# Designing an antibody Fv against ClpS

The target is ClpS from Treponema denticola, an adapter protein of the ATP-dependent Clp protease.

Target sequence: MELKKQAQKGTIISEKFIEPENYRVILLNDDFTPMDFVVAVLISIFNKSQEEAETLMFKVHKTGQASVGIYVYDIATTKCFQVLTAAKNNNFPLQCKVEKV

Starting Fv: VH: EVQLVQSGAEVKKPGASVKVSCKASGYNFTDSSIHWVRQAPGQGLEWIGGIKFSNGNTKYRQKFQGRVTMTADTSTSTVYMELSSLRSEDTAVYYCARPPPKELLPSDNVFYDVWGQGTLVTVSS VL: DVQVTQSPSSLSASVGDRVTITCRSSQSLVDSYGYIYLSWYLHKPGKAPQLLIYEASNRASGVPDRFSGSGSGTDFTLTISSLQPEDFATYYCMQSAYGTITFGQGTKVEIK

The two are predicted to dock like this:
């Protein structure tokens, strides 16, 4: 997670801050959100394959929650917002949270 | 022994609120939920909504949205259902019920294996 | 909301009779994984409801063998193979698919 400065030919190269992927997005289980909807969310928002999405969906169900990806902060919060919006639009109470790794 | 024990009968006037408690015991409350179902005189069973103990996440039947509030106190393993702006049509026996804990079943299927004893709420002038 | 309709609304029967109650859903209650979101309850006045059948055909713990459930999709059946005196009650089906919970209107089973 360390920013590294690169120098070339004695010139200070403009550095671009690379934000580390330090945030996990977690889906929380509930009694009402259909399993098919959770799979659809994992494919469309988190770019999971069908098989990966089903594995994660069953993990959310069995353990109460699951980490579904690790991202930089801005992307993690955007994906969580997309989940909450999709759930709200379908009248499901599916919850999503972002935690630092 | 798995039990759901509810608070006693209530008599209320129209426009008032009622708060019914449901205390769970005899099982692991991690990721568990409590739902509420009522039966008015001469009527069938009617689902009101549910709450998850661990995070307070709720879902209410649209008919009750804006009048019902469910809360959980994890320290006492107790769920509360508060119904406001009471009308005579709200006279019913109110039941709490639990879906089985997830470690027993792999699906998200809701069905109620344990029920509270019921709480009669009477709304009259 | 998904509606479930029971038939008949009431029936009269004698001890030993075979009783059949149907429940029809306005939408399929089976998901892509084969789970069936239909359950059956027995309810007597002054008592809490009792689970009989879950996932259409699974008998709940302690429920006698005379109770059985069948069906898939939109059409479901509760059967009592030989009615006993303690079986005179009102029976409800319940759907739990699609993010809401809906009970049928009930079937009252009365002594003939």
């Amino acid at each position: 997670m360390e920013l590294k400065k690169q120098a070339q030919k004695g010139t200070i190269i403009s550095e671009k801050f690379i934000e580390p992927e330090n945030y996990r997005v977690i889906l929380l289980n509930d009694d009402f959100t259909p399993m098919d909807f959770v799979v659809a969310v994992l494919i469309s928002i988190f770019n999971k394959s069908q098989e990966e999405a089903e594995t994660l969906m069953f993990k959310v169900h069995k353990t109460g929650q699951a980490s579904v990806g690790i991202y930089v902060y801005d992307i993690a919060t955007t994906k969580c917002f997309q989940v909450l919006t999709a759930a709200k639009n379908n009248n499901f109470p599916l919850q999503c949270k972002v935690e630092k790794v | 022994e798995v039990q759901l024990v509810q608070s006693g009968a209530e008599v209320k006037k129209p426009g008032a609120s009622v708060k019914v408690s449901c205390k769970a015991s005899g099982y692991n409350f991690t990721d568990s939920s409590i739902h509420w179902v009522r039966q008015a005189p001469g009527q069938g069973l009617e689902w009101i909504g549910g709450i998850k103990f661990s995070n307070g996440n709720t879902k209410y039947r649209q008919k009750f949205q804006g009048r019902v509030t469910m809360t959980a106190d994890t320290s006492t393993s107790t769920v509360y259902m508060e119904l406001s702006s009471l009308r005579s049509e709200d006279t019913a026996v109110y039941y709490c019920a639990r879906p089985p804990p997830k470690e027993l079943l792999p699906s998200d299927n809701v069905f109620y294996d344990v029920w509270g004893q019921g709480t009669l709420v009477t709304v009259s002038s | 909301d998904v509606q479930v309709t029971q038939s008949p609304s009431s029936l009269s029967a004698s001890v030993g009779d075979r009783v059949t109650i149907t429940c029809r859903s306005s939408q399929s209650l089976v998901d892509s994984y084969g789970y069936i979101y239909l359950s059956w309850y027995l309810h007597k006045p002054g008592k809490a409801p009792q689970l009989l059948i879950y996932e259409a055909s699974n008998r709940a713990s302690g429920v006698p063998d005379r109770f059985s459930g069948s069906g898939s999709g939109t059409d479901f059946t509760l059967t009592i193979s030989s009615l006993q005196p303690e079986d005179f009650a009102t029976y409800y089906c319940m759907q739990s698919a699609y993010g809401t919970i809906t009970f049928g209107q009930g079937t009252k089973v009365e002594i003939k």

The site includes the ClpS loop from Asn29 to Pro34, helical surfaces bearing Met35, Asp36, Glu54, Met57, Phe58 and His61, and a stretch around Pro93. Binder residues are marked VH or VL and numbered sequentially along each chain, rather than by an antibody scheme.

All structures and binding effects here are computed, and none is measured. Each variant is made from and compared with the parent, the best design up to that point.

## The loops facing target His61 and Met35

Problem: VH Pro106 hydrogen-bonds through its backbone to target His61. Is VH P106A predicted to be a gain, a loss or neutral for binding?

Solution: Neutral, so the parent stays. Alanine keeps the bond, which suggests that the proline ring is dispensable. Elsewhere, VH Asn57 loses its hydrogen bond to the backbone of target Pro93.

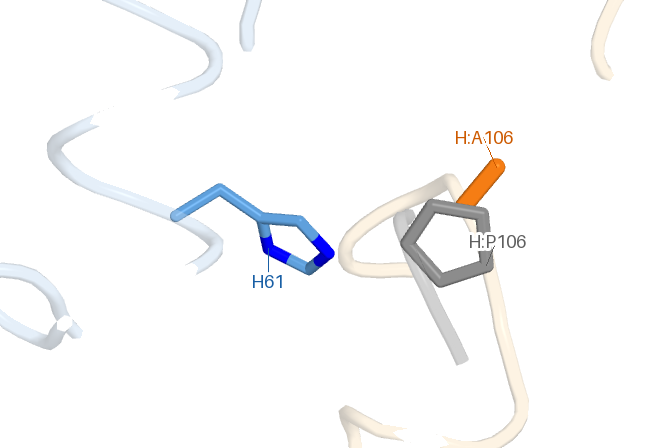
VH P106A beside target His61, with the old side chain gray, the new one orange and target residues blue. Each close-up shows one of several predicted models, with close polar atoms joined by dashes; the text counts only contacts that most of the models share.

Problem: VL Tyr37 only grazes target Met35. Would VL Y37M be a step backward for this binder?

Solution: Yes, predicted binding worsens. The variant cannot be placed reliably on the target, so no contacts explain the loss. The tyrosine may support the shape of its loop.

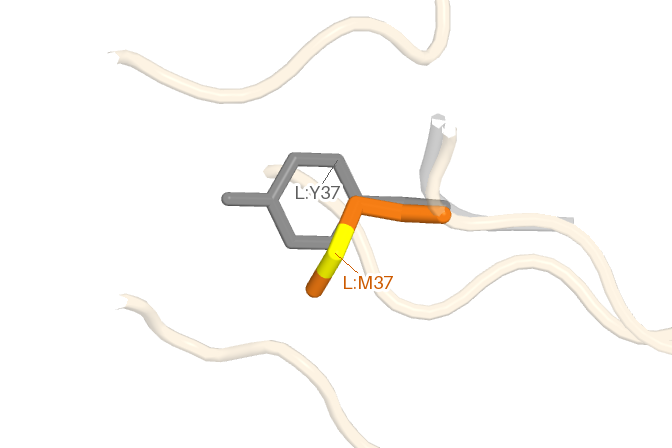
VL Y37M, with the parent overlaid on the variant's pose and no target residue near enough to draw.

Problem: The backbone of VH Ser107 hydrogen-bonds to target His61. Is the VH S107N variant a poorer binder than the parent?

Solution: No, it is predicted to be equivalent, and it is not kept. Asparagine retains the backbone bond, which probably explains the tolerance. Hydrogen bonds gained elsewhere, to target Asn91 and His61, accompany the loss of the bond to Pro93.

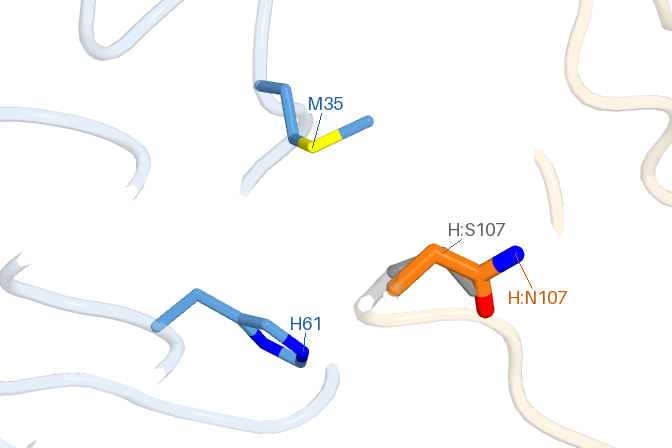
VH S107N with target Met35 and His61.

## VH CDR2 and CDR3 along the target's loops

Problem: VH Lys59 lies against target Phe32 and Pro93 and hydrogen-bonds to the backbone of Asn91. With VH K59N, would the complex be more or less stable?

Solution: About equally stable in the prediction, so lysine stays. Asparagine loses the Asn91 bond, and some VH bonds to target His61 and Pro93 also go. It still rests against Phe32 and Pro93, and VL Ile101 now meets Phe32, so packing may offset the losses. VH Asp108 also comes close to the like-charged target Asp31.

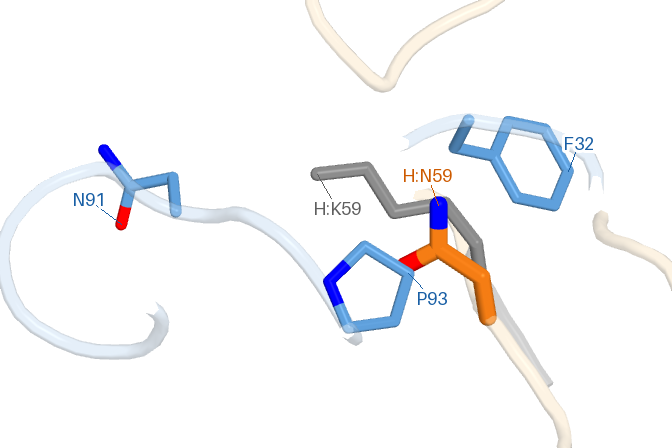
VH K59N with target Phe32, Asn91 and Pro93.

Problem: VH Pro100 has no lasting contact with the target, while VH Asp108 hydrogen-bonds to target Asn29 and His61 and leans on the latter. Would VH P100L/D108S help or hurt the interaction?

Solution: It helps predicted binding greatly, and this variant becomes the parent. VH Leu100 also lacks a lasting contact, and VH Ser108 only brushes target Asp30, Asp31, Thr33, Met35 and His61. Removing a negative charge near the target's aspartates plausibly relieves repulsion, while leucine may reshape or support CDR3. The substitutions come together, so neither can be credited alone.

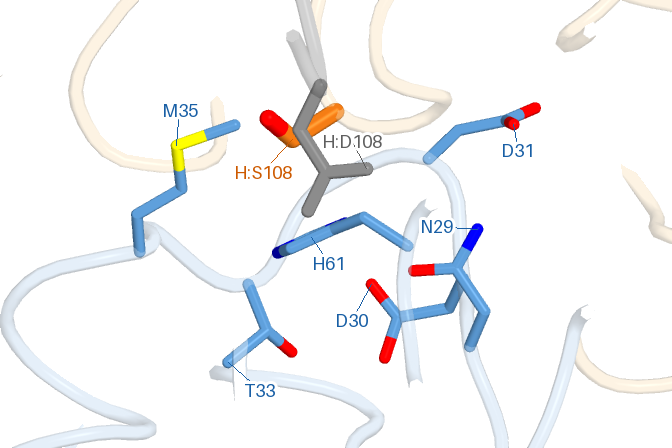
VH D108S with target Asn29, Asp30, Asp31, Thr33, Met35 and His61.

## VL CDR1 and the start of VH CDR3

Problem: VL Tyr33 nestles among target Met35, Glu54, Met57 and Phe58 and hydrogen-bonds to Glu54. Is VL Y33F good or bad for binding?

Solution: Neither good nor bad, as computed, and tyrosine stays. Phenylalanine loses the hydrogen bond but touches the same residues, while VH CDR3 adds contacts with target Asp31 and His61. The ring appears to matter more than the hydroxyl on this largely nonpolar patch.

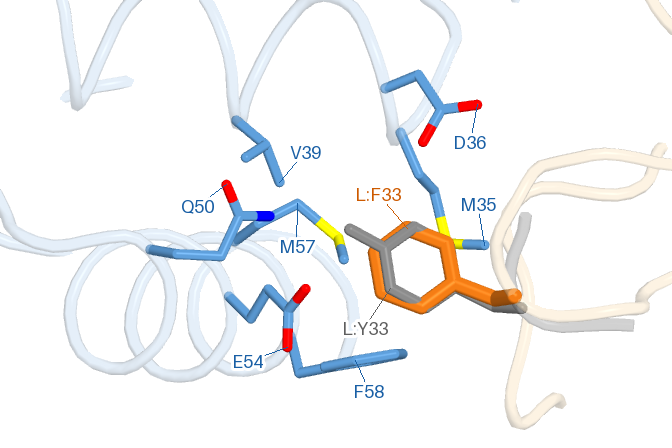
VL Y33F with target residues including Met35, Glu54, Met57 and Phe58.

Problem: VH Leu100 does not consistently touch the target. Does VH L100M count as a gain, a loss or neutral for binding?

Solution: A predicted loss. Methionine makes no consistent contact either, but the interface shifts. VH CDR3 gains contacts, while VH Lys52 loses its bond to target Asn29, and packing is lost at target Pro93 and Phe58. Branched leucine may position the loop better than flexible methionine does.

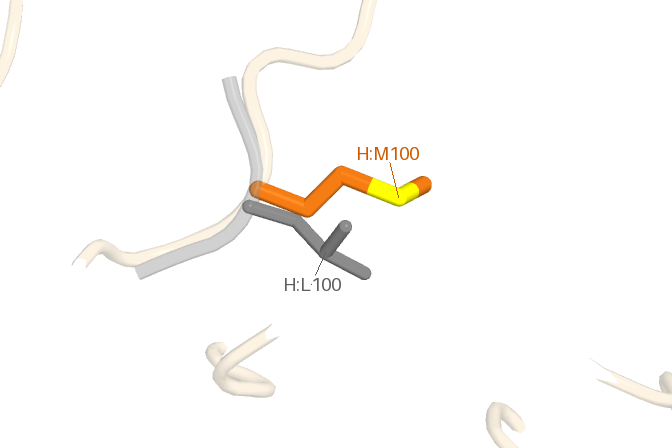
VH L100M, with no target residue near enough to draw.

Problem: The parent's VL Tyr33 covers target Met35, Met57 and Phe58 and bonds to Glu54. Would VL Y33N set this binder back?

Solution: Yes, predicted binding worsens sharply, and no dependable arrangement of the complex emerges. Since phenylalanine is tolerated here, the likely cause is that small, polar asparagine cannot replace the ring's broad nonpolar surface.

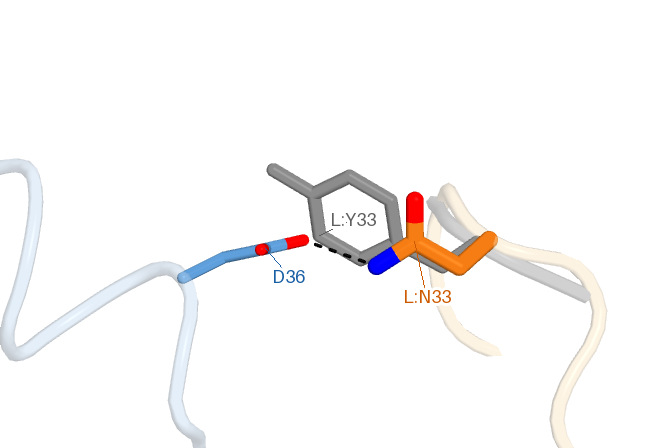
VL Y33N near target Asp36, with the parent overlaid on the variant's pose.

Problem: VH Lys102 has no regular partner on the target in this parent. Does the VH K102T variant bind more poorly?

Solution: Yes, it is predicted to be slightly poorer. Threonine finds no regular partner either. Other CDR3 residues gain contacts, while VH Lys52 loses its bond to target Asn29. The contacts give no clear explanation, though a positive charge may be useful near this acidic site.

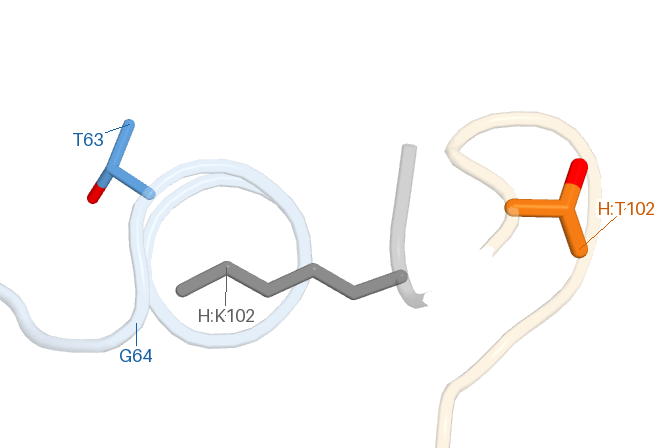
VH K102T with target Thr63 and Gly64.

## Around target Asp31 and Phe32

Problem: VH His35 hydrogen-bonds to target Asp31 and sits against Asp31 and Phe32, while VL Tyr33 occupies the patch around target Met57. With VH H35V/VL Y33K, would the complex be more or less stable?

Solution: Far less stable, by prediction. The Fv docks differently, with VH Val35 against target Glu19 and VL Lys33 in a salt bridge with target Asp74. The move suggests that the original site no longer fits, but the share due to each substitution is unknown.

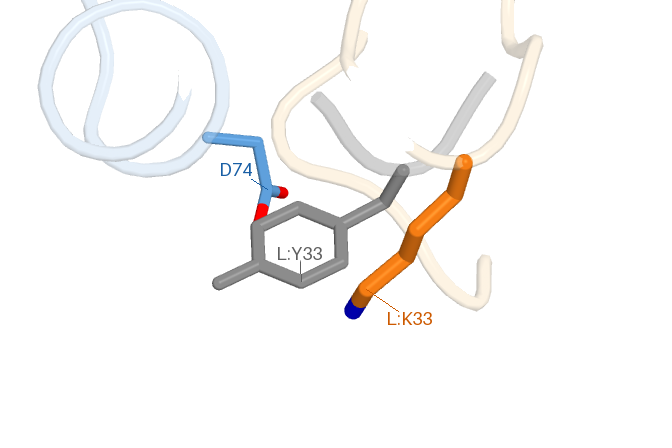
VL Y33K with target Asp74, the parent being overlaid on the variant's pose.

Problem: VH His35, in CDR1, supplies both a hydrogen bond to target Asp31 and a ring against Phe32. Would VH H35N help or hurt?

Solution: It is expected to hurt binding. Asparagine hardly reaches either residue, and new contacts at target Lys62 and Gly64 come with lost packing at Pro93 and Phe58. Polarity alone seems insufficient without histidine's reach and flat ring.

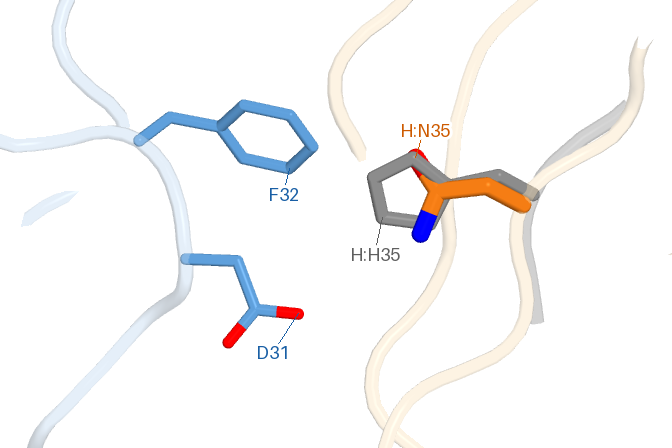
VH H35N with target Asp31 and Phe32.

Problem: VH Ser33, also in CDR1, hydrogen-bonds to target Asp31. Good or bad for binding: VH S33Y?

Solution: Good, in the prediction, and the substitution is carried forward. Tyrosine gives up the hydrogen bond and lies across target Asp30, Asp31 and Phe32, although VH His35 loses its packing against Asp31. Broader coverage of the loop probably outweighs these losses.

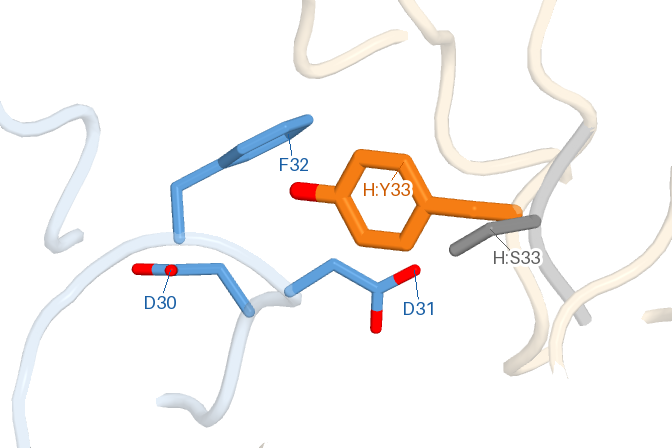
VH S33Y with target Asp30, Asp31 and Phe32.

Problem: VH Val110, in CDR3, rests against target Asp31. Is VH V110L a gain, a loss or neutral for binding?

Solution: A slight computed loss. Leucine is larger, yet it only skims Asp31, and VH His35 loses its hydrogen bond to that residue. Contacts around target His61 are both gained and lost. Compact valine seems to fit this space a little better.

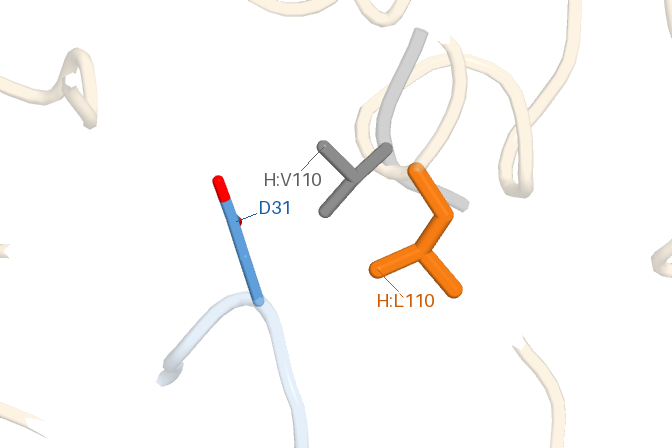
VH V110L with target Asp31.

## Across the site, from target Pro93 to His61

Problem: VH Asn57 hydrogen-bonds to the backbone of target Pro93 and touches Gln95, while VL Tyr35 lies against target Met35. Would VH N57L/VL Y35I be a step backward?

Solution: Yes, modelled binding worsens. VH Leu57 touches Pro93 and Gln95 without the hydrogen bond, and VL Ile35 still meets Met35. VH residues 106 to 108 lose their backbone bonds to target His61. Either a poorer fit of leucine or the missing VL ring could be responsible.

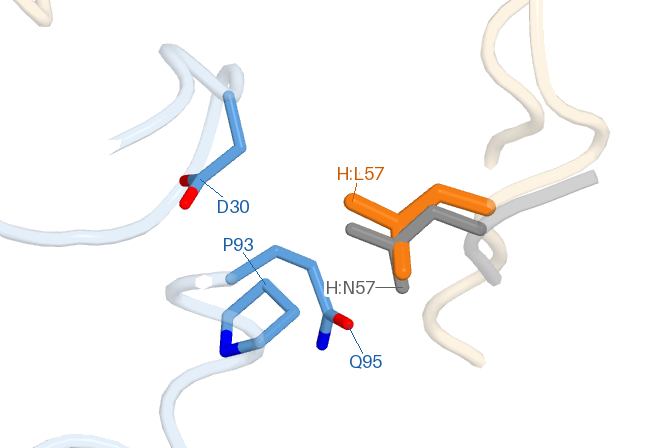
VH N57L with target Asp30, Pro93 and Gln95.

Problem: VH Ser107 and Ser108 both hydrogen-bond to target His61 through their backbones. Is the VH S107W/S108W variant a poorer binder than the parent?

Solution: Yes, it is predicted to be poorer, despite extensive new contact. VH Trp107 meets target Phe58 and Lys62. VH Trp108 touches target Asp31, Phe32, Met35 and His61 and bonds to the backbones of Asp30 and Asp31. Both keep their His61 bonds, though VH Pro106 loses its own. The contacts do not explain the decline, but adjacent bulky rings may strain the loop.

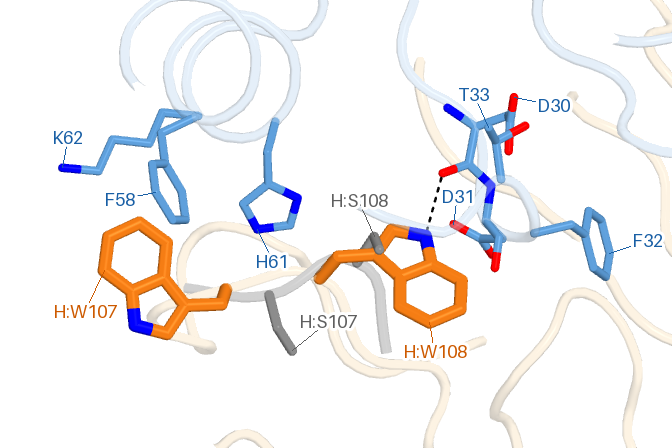
VH S107W/S108W with target residues including Asp31, Phe32, Phe58, His61 and Lys62.

Problem: VH Thr58, in CDR2, makes only glancing contact with target Pro93. If VH T58K went into the binder, would the complex be more or less stable?

Solution: More stable, as modelled, and this variant becomes the parent. Lysine's contact with Pro93 is just as faint, and VH residues 106 to 108 lose their backbone bonds to target His61, so direct contacts do not account for the gain. Longer-range attraction to the acidic site is one possibility.

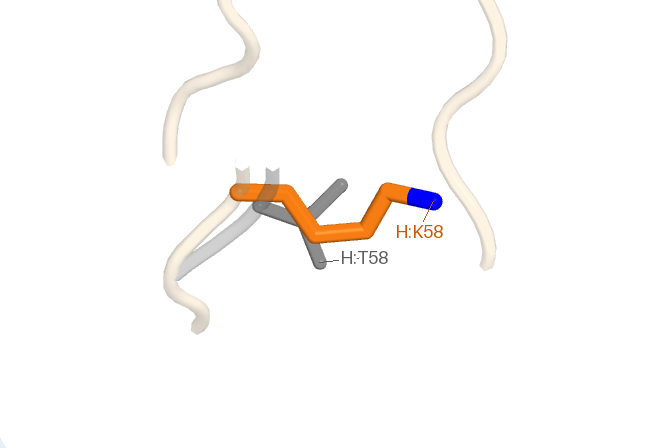
VH T58K, with no target residue near enough to draw.

Problem: VH Asn57 still bonds to the backbone of target Pro93 and touches Gln95. Would VH N57I help or hurt the interaction?

Solution: Neither, really, according to the prediction, so asparagine stays. Isoleucine lies against target Leu28, Pro93 and Gln95. The Pro93 bond goes, as do the parent's salt bridge from VH Lys102 to target Asp31 and backbone bond from VL Gly99 to target Phe32. Nonpolar packing may compensate. This tolerance hints that VL Y35I contributes to the earlier paired loss, though isoleucine and leucine differ in shape.

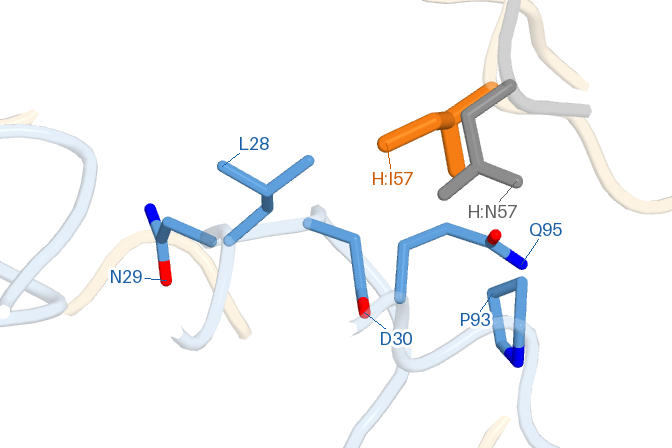
VH N57I with target Leu28, Asn29, Asp30, Pro93 and Gln95.

Problem: VH Tyr33 spans target Asp30, Asp31 and Phe32. Is VH Y33W good or bad for binding?

Solution: Bad, as computed. Tryptophan covers the same residues, and packing is even added elsewhere at target Asp31 and His61, so the contacts leave the loss unexplained. With serine and tryptophan both behind it, tyrosine may offer the most suitable size and shape of those tried.

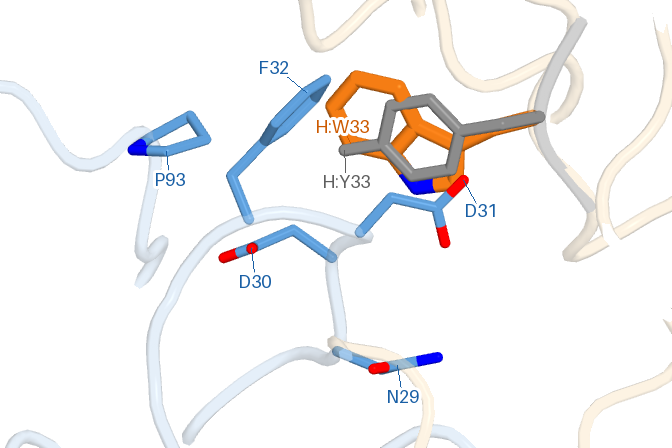
VH Y33W with target Asn29, Asp30, Asp31, Phe32 and Pro93.

## The whole interface

The best design carries VH S33Y/T58K/P100L/D108S with VL unchanged. It is predicted to bind far better than the starting Fv, and its interface is modelled with confidence.

Final Fv: VH: EVQLVQSGAEVKKPGASVKVSCKASGYNFTDSYIHWVRQAPGQGLEWIGGIKFSNGNKKYRQKFQGRVTMTADTSTSTVYMELSSLRSEDTAVYYCARPLPKELLPSSNVFYDVWGQGTLVTVSS VL: DVQVTQSPSSLSASVGDRVTITCRSSQSLVDSYGYIYLSWYLHKPGKAPQLLIYEASNRASGVPDRFSGSGSGTDFTLTISSLQPEDFATYYCMQSAYGTITFGQGTKVEIK

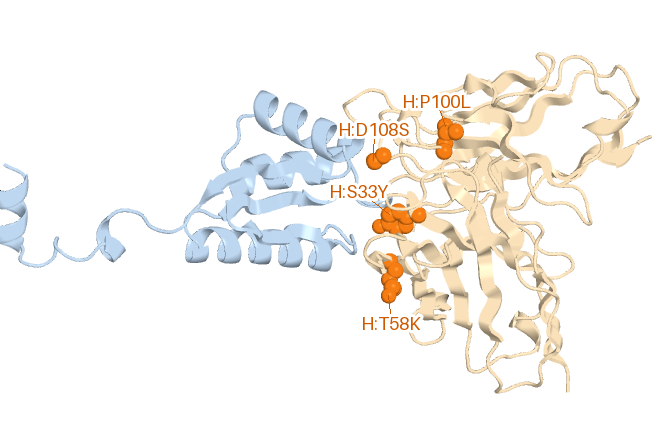
The final complex, with the target pale blue, the binder pale orange and side chains that differ from the start as orange spheres.

The predictions favor a close fit around target Asp31 and Phe32: tyrosine at VH 33, hydrogen-bonding histidine at VH 35 and, by a small margin, valine at VH 110. VH Trp47 and Lys59 also flank Phe32. On the helical patch of target Met35, Met57 and Phe58, they favor an aromatic ring at VL 33, with or without a hydroxyl. Near target Pro93 there is more freedom, since VH 57 accepts asparagine or isoleucine and VH 59 lysine or asparagine.

They also lean toward a more positive binder, with serine replacing aspartate at VH 108 (alongside leucine at VH 100) and lysines at VH 58 and, more weakly, VH 102. The latter forms a salt bridge with target Asp31 in the final model. Residues with little direct contact, such as VH Leu100 and VL Tyr37, appear worth preserving.

The predictions argue against replacing the VL 33 ring with a small polar side chain, shortening VH His35, or adding tryptophan at VH 33 or at VH 107 and 108 together, even when the extra bulk touches more of the target.